Target, an adenylyl-sulfate kinase from Actinomycetes: MTQKPVLVVLGGLPGSGKTTLARELARATRAVHVRIDTLEQAIVQSSLAVPDAAEAGYAAGARVALDNLRLGLPVVADCVNPVRASQEGWRGVADEAGVRIVEVHVVCSDPVEHRRRVEERVADIPGHRQPTWSDVASRSLDAWPEATVVDTAGRSPAALADEVRALVG

Starting binder, a nanobody (VHH): QVQLVESGGGLVQPGRSLRLSCAASGYIEDYFLIAWYRQAPGKQRELVASITSGGRTYYADSVKGRFTISRDNGKNTVYLQMNSLKPEDTAVYYCNVFFFVYWGQGTQVTVSS

This is the structural model for those sequences.
Amino acid sequence: MTQKPVLVVLGGLPGSGKTTLARELARATRAVHVRIDTLEQAIVQSSLAVPDAAEAGYAAGARVALDNLRLGLPVVADCVNPVRASQEGWRGVADEAGVRIVEVHVVCSDPVEHRRRVEERVADIPGHRQPTWSDVASRSLDAWPEATVVDTAGRSPAALADEVRALVG
Amino acid sequence: QVQLVESGGGLVQPGRSLRLSCAASGYIEDYFLIAWYRQAPGKQRELVASITSGGRTYYADSVKGRFTISRDNGKNTVYLQMNSLKPEDTAVYYCNVFFFVYWGQGTQVTVSS
Repeated sequence: MTQKPVLVVLGGLPGSGKTTLARELARATRAVHVRIDTLEQAIVQSSLAVPDAAEAGYAAGARVALDNLRLGLPVVADCVNPVRASQEGWRGVADEAGVRIVEVHVVCSDPVEHRRRVEERVADIPGHRQPTWSDVASRSLDAWPEATVVDTAGRSPAALADEVRALVG
Repeated sequence: QVQLVESGGGLVQPGRSLRLSCAASGYIEDYFLIAWYRQAPGKQRELVASITSGGRTYYADSVKGRFTISRDNGKNTVYLQMNSLKPEDTAVYYCNVFFFVYWGQGTQVTVSS
């Protein structure tokens, strides 16, 4: 592993397919999967007794990503990435590690399919409360013009992972 | 946790300059991003400028070319140099480390003719 790793940031609303894609990509590239939902749930369920993780999941995830990038391991960050500040924060991680960043905004352009995915999703993090469609549909995201848009509607995770791998090079 | 204190606001005429300071109680290089936000009356808080630990900067379109963010790790301070101020820059200005939702009192900037 003599080449610098790449930081891939997969952002998007719940139910967009971003975590499925993140897992497929991480498996194919042997990347460390940093899933912000996992970190947030662990914090919320801890003895800290906080009602939500606020920014703590992103703070922890950024630190974990940096540590692994410095070890030469590729990282796939998996988060909603809803505000400009979080977008700039991930760019800051890549700068600190001295690595390239690939930013992908994962969407599901079929609203019927998107709603179905949100409503039929089975929790894969113990105790994690799934968002309702109302929560997802009402959520505002800041513009993310640096990201390549990848649409999961009607496409297999394997095909999507190949597309993202092509962006990584 | 780090405490951040904003200062340097005031009442100024259009076209003039102000320099805001954000003094930290911890090491500012320990954070990936430090940012200035502002909130005008009746408006949502907006990101104005940010600087990463590595020196990468971001500016909102409304302030590009007029505002400059910088950092002095030795003084644990981040600055916002605001030149060519306009009445629409009137707001309470806040600094925050990225990843925290805690907001301090801010510093009032008023630009009036």

The site was a helical surface formed by target residues 55–70 and 84–96, with small alanines and glycines set among charged side chains. From the binder, numbered sequentially along its chain, CDR1 placed F32 against target A62, R63, L66, G92, V93 and E96. CDR2 ran along target R84 to E96, while CDR3 laid F98 on target A85, S86 and G89 and F99 on target E55, Y58, A59 and A62. All complexes here were modeled, and every binding outcome is a prediction from those models rather than a measurement.

## Step 1: positions 34 and 100

I34->M + F100->Y gave a predicted gain and became the best design so far. Position 34 in CDR1 had no steady target contact with either side chain, and CDR3 position 100 lost its faint contact with target E55. Elsewhere, binder D30 formed a salt bridge with target R70 but also approached the like-charged E96. Any benefit was probably indirect, and neither mutation can be credited alone.

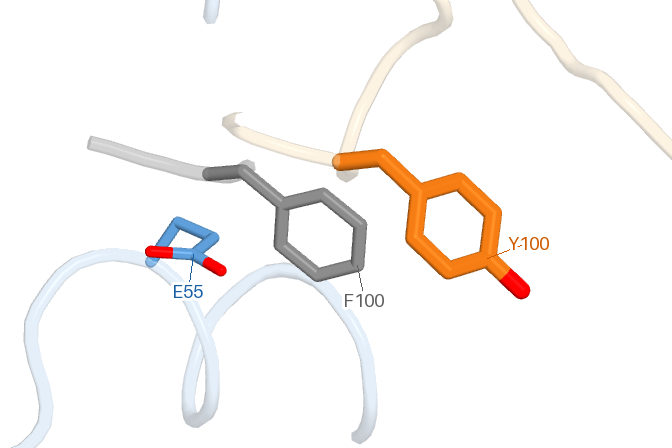
F100->Y beside target E55, with the old side chain gray, the new one orange and target residues blue. These views use one predicted model apiece and draw its polar contacts as dashes; some don't hold up in repeat predictions, and the text doesn't count them.

## Step 2: position 99

F99->Y left predicted affinity essentially unchanged and was not kept. The CDR3 tyrosine still lay against target Y58, A59 and A62 and added G89. Meanwhile, binder D30 lost its backbone hydrogen bond to target R63, and binder F32 lost target A62. The hydroxyl seemed tolerated but brought no net benefit.

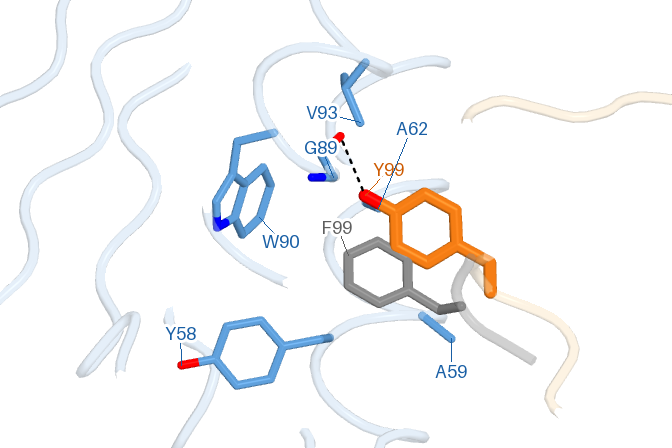
F99->Y with target Y58, A59, A62, G89, W90 and V93.

## Step 3: positions 53 and 99

For S53->Y + F99->I, the predicted effect was strongly negative. The variant could not be placed reliably, so its contacts are unknown. S53 in CDR2 had hydrogen-bonded to target E96, and F99 had covered target Y58, A59 and A62. A bulky ring replacing the serine or a β-branched residue replacing the phenylalanine could each have been responsible.

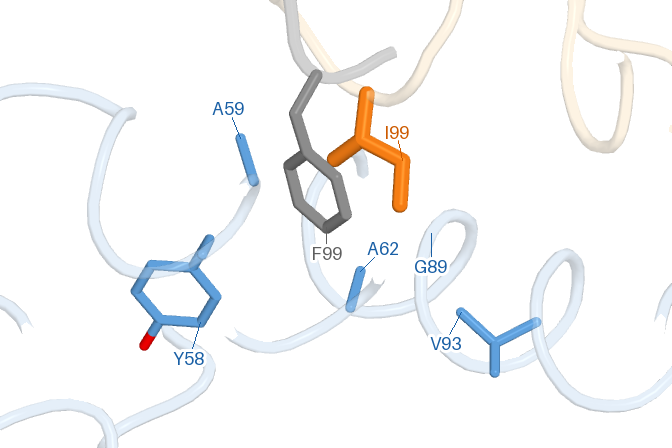
F99->I with target Y58, A59, A62, G89 and V93.

## Step 4: position 98

F98->I was expected to reduce affinity. The CDR3 ring had spanned target A85, S86 and G89, whereas isoleucine reached only A85. Binder R56 gained a salt bridge to target E88, but the D30 bridge and contacts from binder F32 and T52 were lost. Small residues leave a flat patch on a helix, which a ring probably covers better.

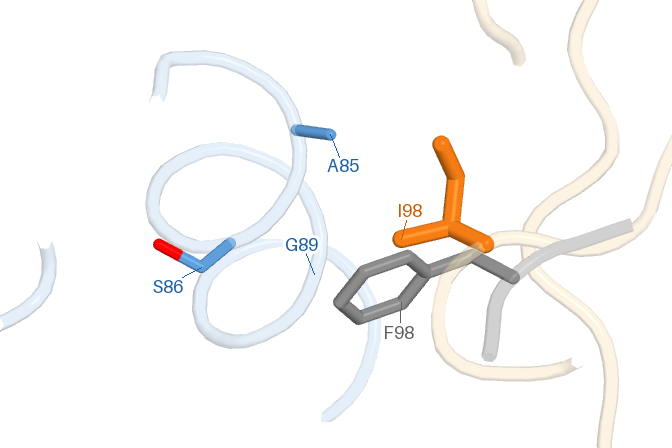
F98->I with target A85, S86 and G89.

## Step 5: position 56

R56->S brought a predicted loss. The CDR2 arginine had rested against target R91 and formed a salt bridge with D95; serine only grazed D95. Both the reach and the positive charge of arginine seemed useful here.

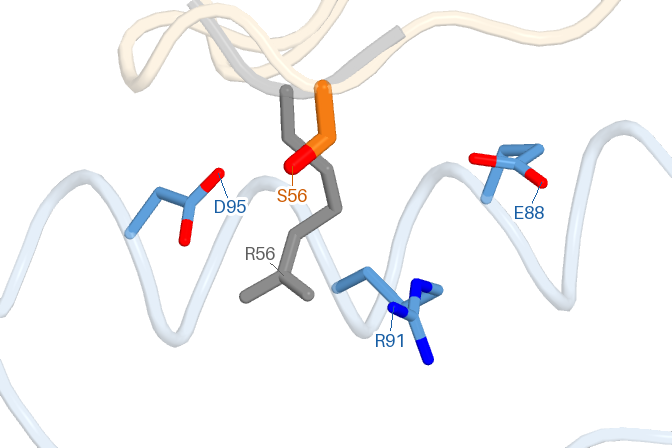
R56->S with target E88, R91 and D95.

## Step 6: position 58

Y58->D in the binder produced a large predicted loss. This CDR2 tyrosine had lain against target R84 and E88. Aspartate made a salt bridge to R84, but also put its negative charge beside E88. The new ion pair apparently could not repay that repulsion and the missing aromatic surface.

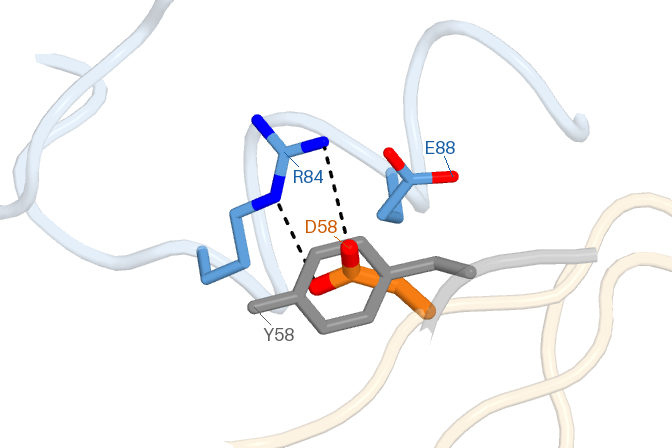
Binder Y58->D with target R84 and E88.

## Step 7: position 52

The predicted effect of T52->G was strongly negative. In CDR2, threonine had fitted against target G92 and D95 and hydrogen-bonded to the latter, while glycine made no steady contact. Losing this short polar anchor likely explains the result, though glycine may also have loosened the loop.

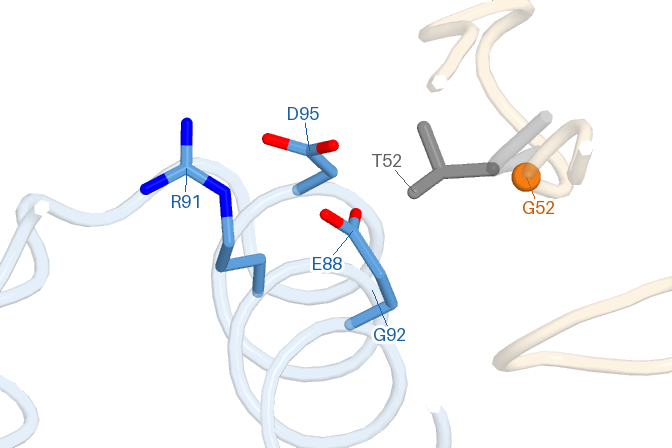
T52->G with target E88, R91, G92 and D95.

## Step 8: position 56

R56->W was expected to reduce affinity sharply, and no trustworthy binding orientation emerged. Tryptophan is large but cannot replace arginine's salt bridge to target D95. Together with the serine result, this suggested that the position needed charge and flexible reach more than bulk.

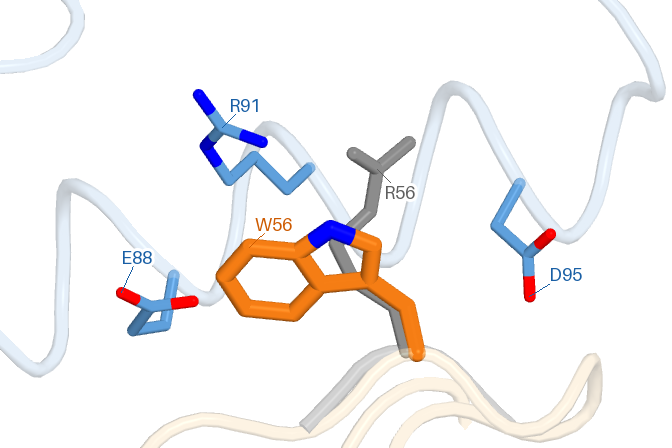
R56->W with target E88, R91 and D95.

## Step 9: position 99

F99->L made no appreciable difference to predicted binding and was set aside. Leucine kept target Y58 and picked up E55, while giving up A59 and A62. An aromatic ring therefore did not appear essential here.

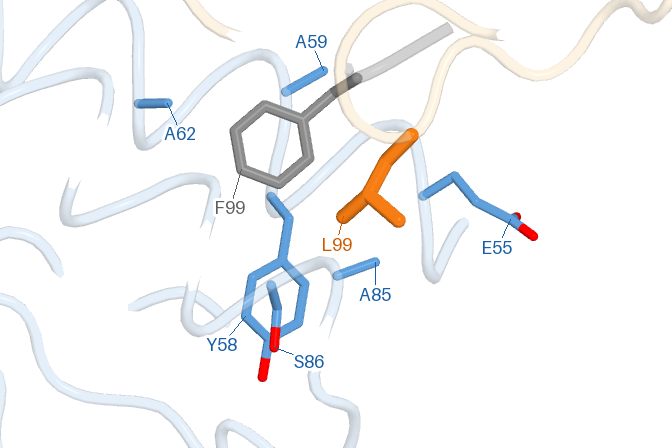
F99->L with target E55, Y58, A59, A62, A85 and S86.

## Step 10: position 50

S50->Y led to a large predicted loss. The CDR2 serine had only brushed target E88. Tyrosine reached G92 and hydrogen-bonded to D95, but the binder shifted on the target: binder D30 lost its bridge to target R70, and binder F32 left target G92. The ring probably did not fit the original arrangement, and its new contacts failed to compensate.

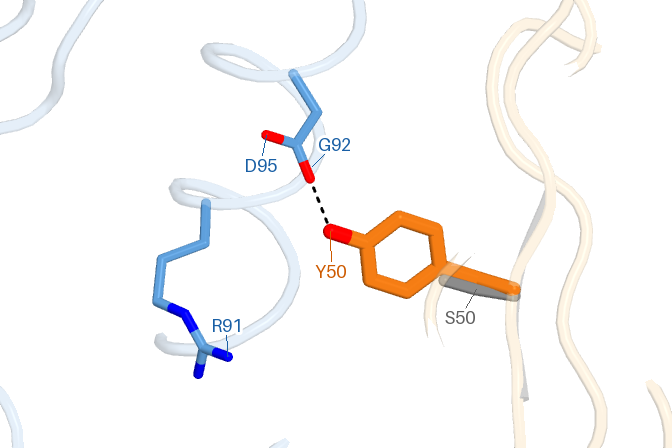
S50->Y with target R91, G92 and D95, the old binder laid onto the new pose.

## Step 11: position 30

D30->I was expected to enhance affinity and was carried forward. The CDR1 aspartate had made a backbone hydrogen bond to target R63, a contact with L66 and a salt bridge to R70, but sat near the negative E96. Isoleucine gave up those interactions and settled against R63 and E96. Relieving the repulsion while covering the aliphatic parts of these long side chains plausibly outweighed an exposed salt bridge.

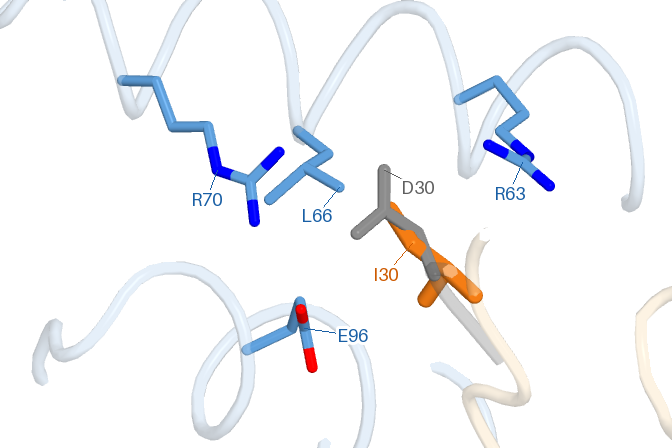
D30->I with target R63, L66, R70 and E96.

## Step 12: positions 58 and 100

Y58->D + Y100->T in the binder had a strongly negative predicted effect. With no dependable model of the complex, new contacts could not be read. Binder Y58 had covered target R84 and E88, whereas Y100 had only skimmed target A59. The aspartate had already fared badly alone and could account for the result, leaving the threonine's effect unknown.

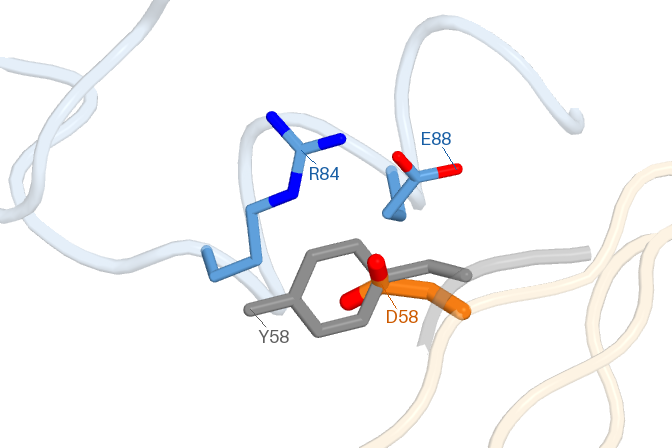
Binder Y58->D with target R84 and E88.

## Step 13: position 98

F98->I, now in the design carrying I30, gave a large predicted loss. Contact with target A85 and S86 shrank to A85 alone. Framework L47 of the binder gained target A85, but CDR1 suffered, with I30 leaving target E96 and F32 leaving target A62 and R63. In both backgrounds, the ring seemed to help seat the neighboring loop.

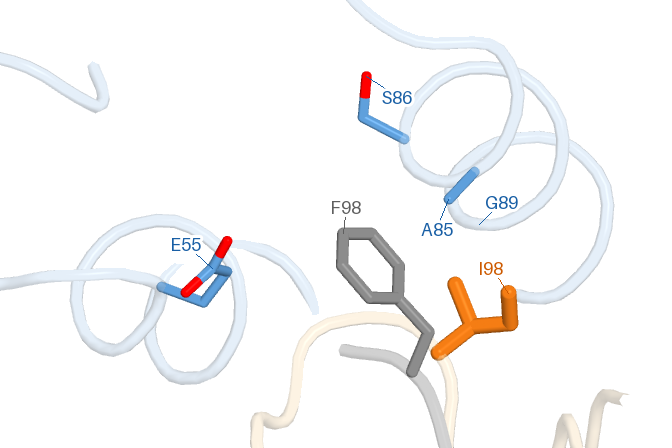
F98->I with target E55, A85, S86 and G89.

## Step 14: position 50

S50->D was expected to reduce affinity substantially. Where serine had made only glancing contact with target E88, aspartate pressed a second carboxylate against it. Charge repulsion was the likely cause, perhaps compounded by the tight space suggested by the tyrosine variant.

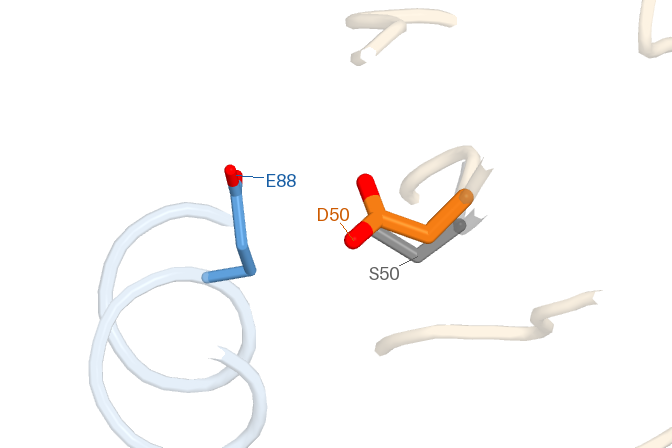
S50->D with target E88.

## Step 15: positions 50 and 56

S50->I + R56->F resulted in a large predicted loss, and the binder's placement became uncertain. The pair enlarged the small residue next to target E88 and removed the salt bridge to target D95. Either could have sufficed, since earlier replacements at both positions had been unfavorable.

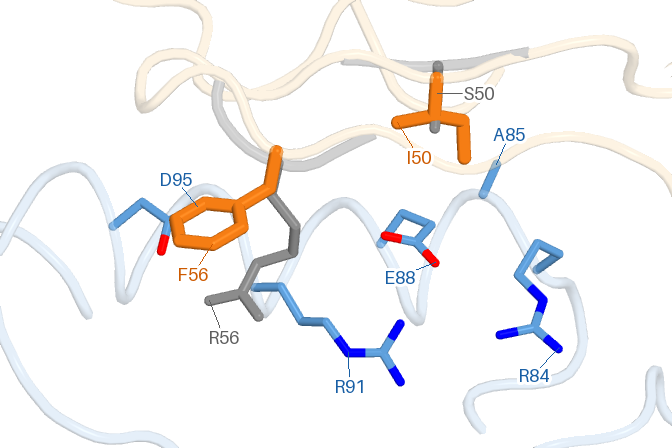
R56->F + S50->I with target R84, A85, E88, R91 and D95, the variant laid onto the earlier design's pose.

## Step 16: position 33

L33->V yielded a predicted gain and became the best design so far. The CDR1 leucine had sat against target A85, E88 and G89, while valine only lightly met E88, G89 and G92. Binder F98 traded target S86 for E88. The shorter side chain may have let its neighbors settle better, though the contacts alone do not explain the gain.

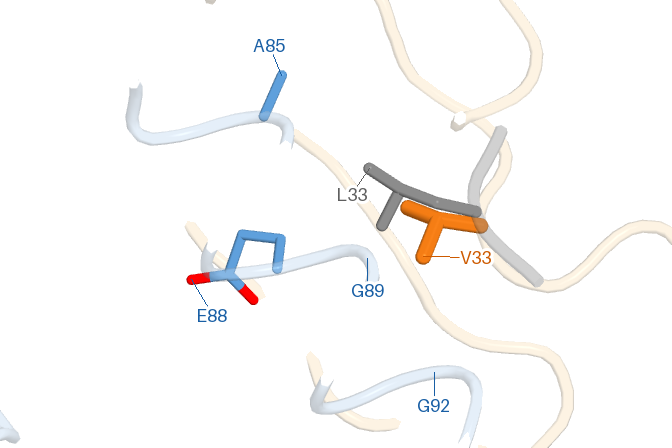
L33->V with target A85, E88, G89 and G92.

## Step 17: positions 32 and 101

F32->L + V101->P was about neutral for predicted affinity and was not adopted. Of the broad patch under F32 in CDR1, leucine retained only target E96, while proline in CDR3 kept valine's contact with target E55. Binder I30, F99 and Y100 also lost contacts. These losses do not explain the unchanged outcome, and one mutation may have offset the other.

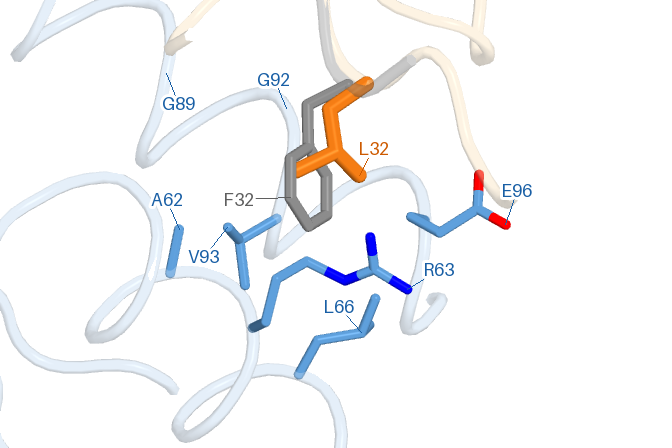
F32->L with target A62, R63, L66, G89, G92, V93 and E96.

## The final design

The best design overall came from step 16 and carried D30->I + L33->V + I34->M + F100->Y. It showed a large predicted gain over the start, with a confidently modeled interface that included a salt bridge from binder E29 to target R63.

Final sequence: QVQLVESGGGLVQPGRSLRLSCAASGYIEIYFVMAWYRQAPGKQRELVASITSGGRTYYADSVKGRFTISRDNGKNTVYLQMNSLKPEDTAVYYCNVFFYVYWGQGTQVTVSS

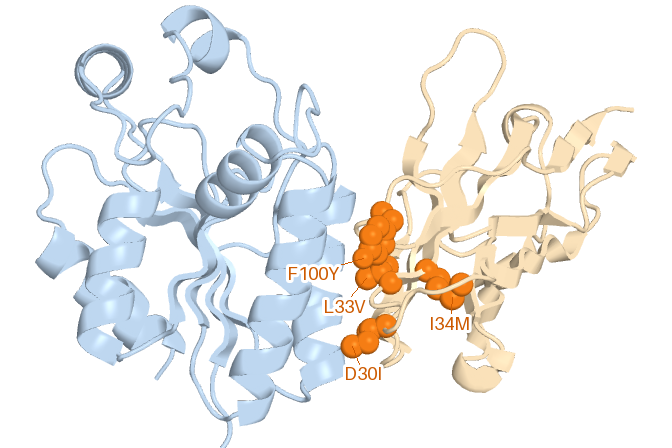
The final complex, with the target pale blue, the binder pale orange and side chains that differ from the start as orange spheres.

## What this target wants

The predictions favor keeping the CDR2 anchors: a small hydrogen-bonding T52 against target G92 and D95, a long, positive R56 reaching target D95, and an aromatic Y58 across target R84 and E88. In CDR3 they favor the F98 ring over target A85, while position 99 accepted phenylalanine, tyrosine or leucine. In CDR1 they prefer isoleucine to aspartate at 30, beside target R63 and E96, and valine to leucine at 33. Binder F32 and S53 also contacted the target, but neither was changed alone, so their requirements remain open.

The predictions argue against acidic side chains near target E88 or E96, anything larger than serine at binder position 50, and uncharged replacements for R56. They favor a good fit over additional polar bonds, since a new salt bridge or hydrogen bond did not pay when it came with repulsion or a displaced binder.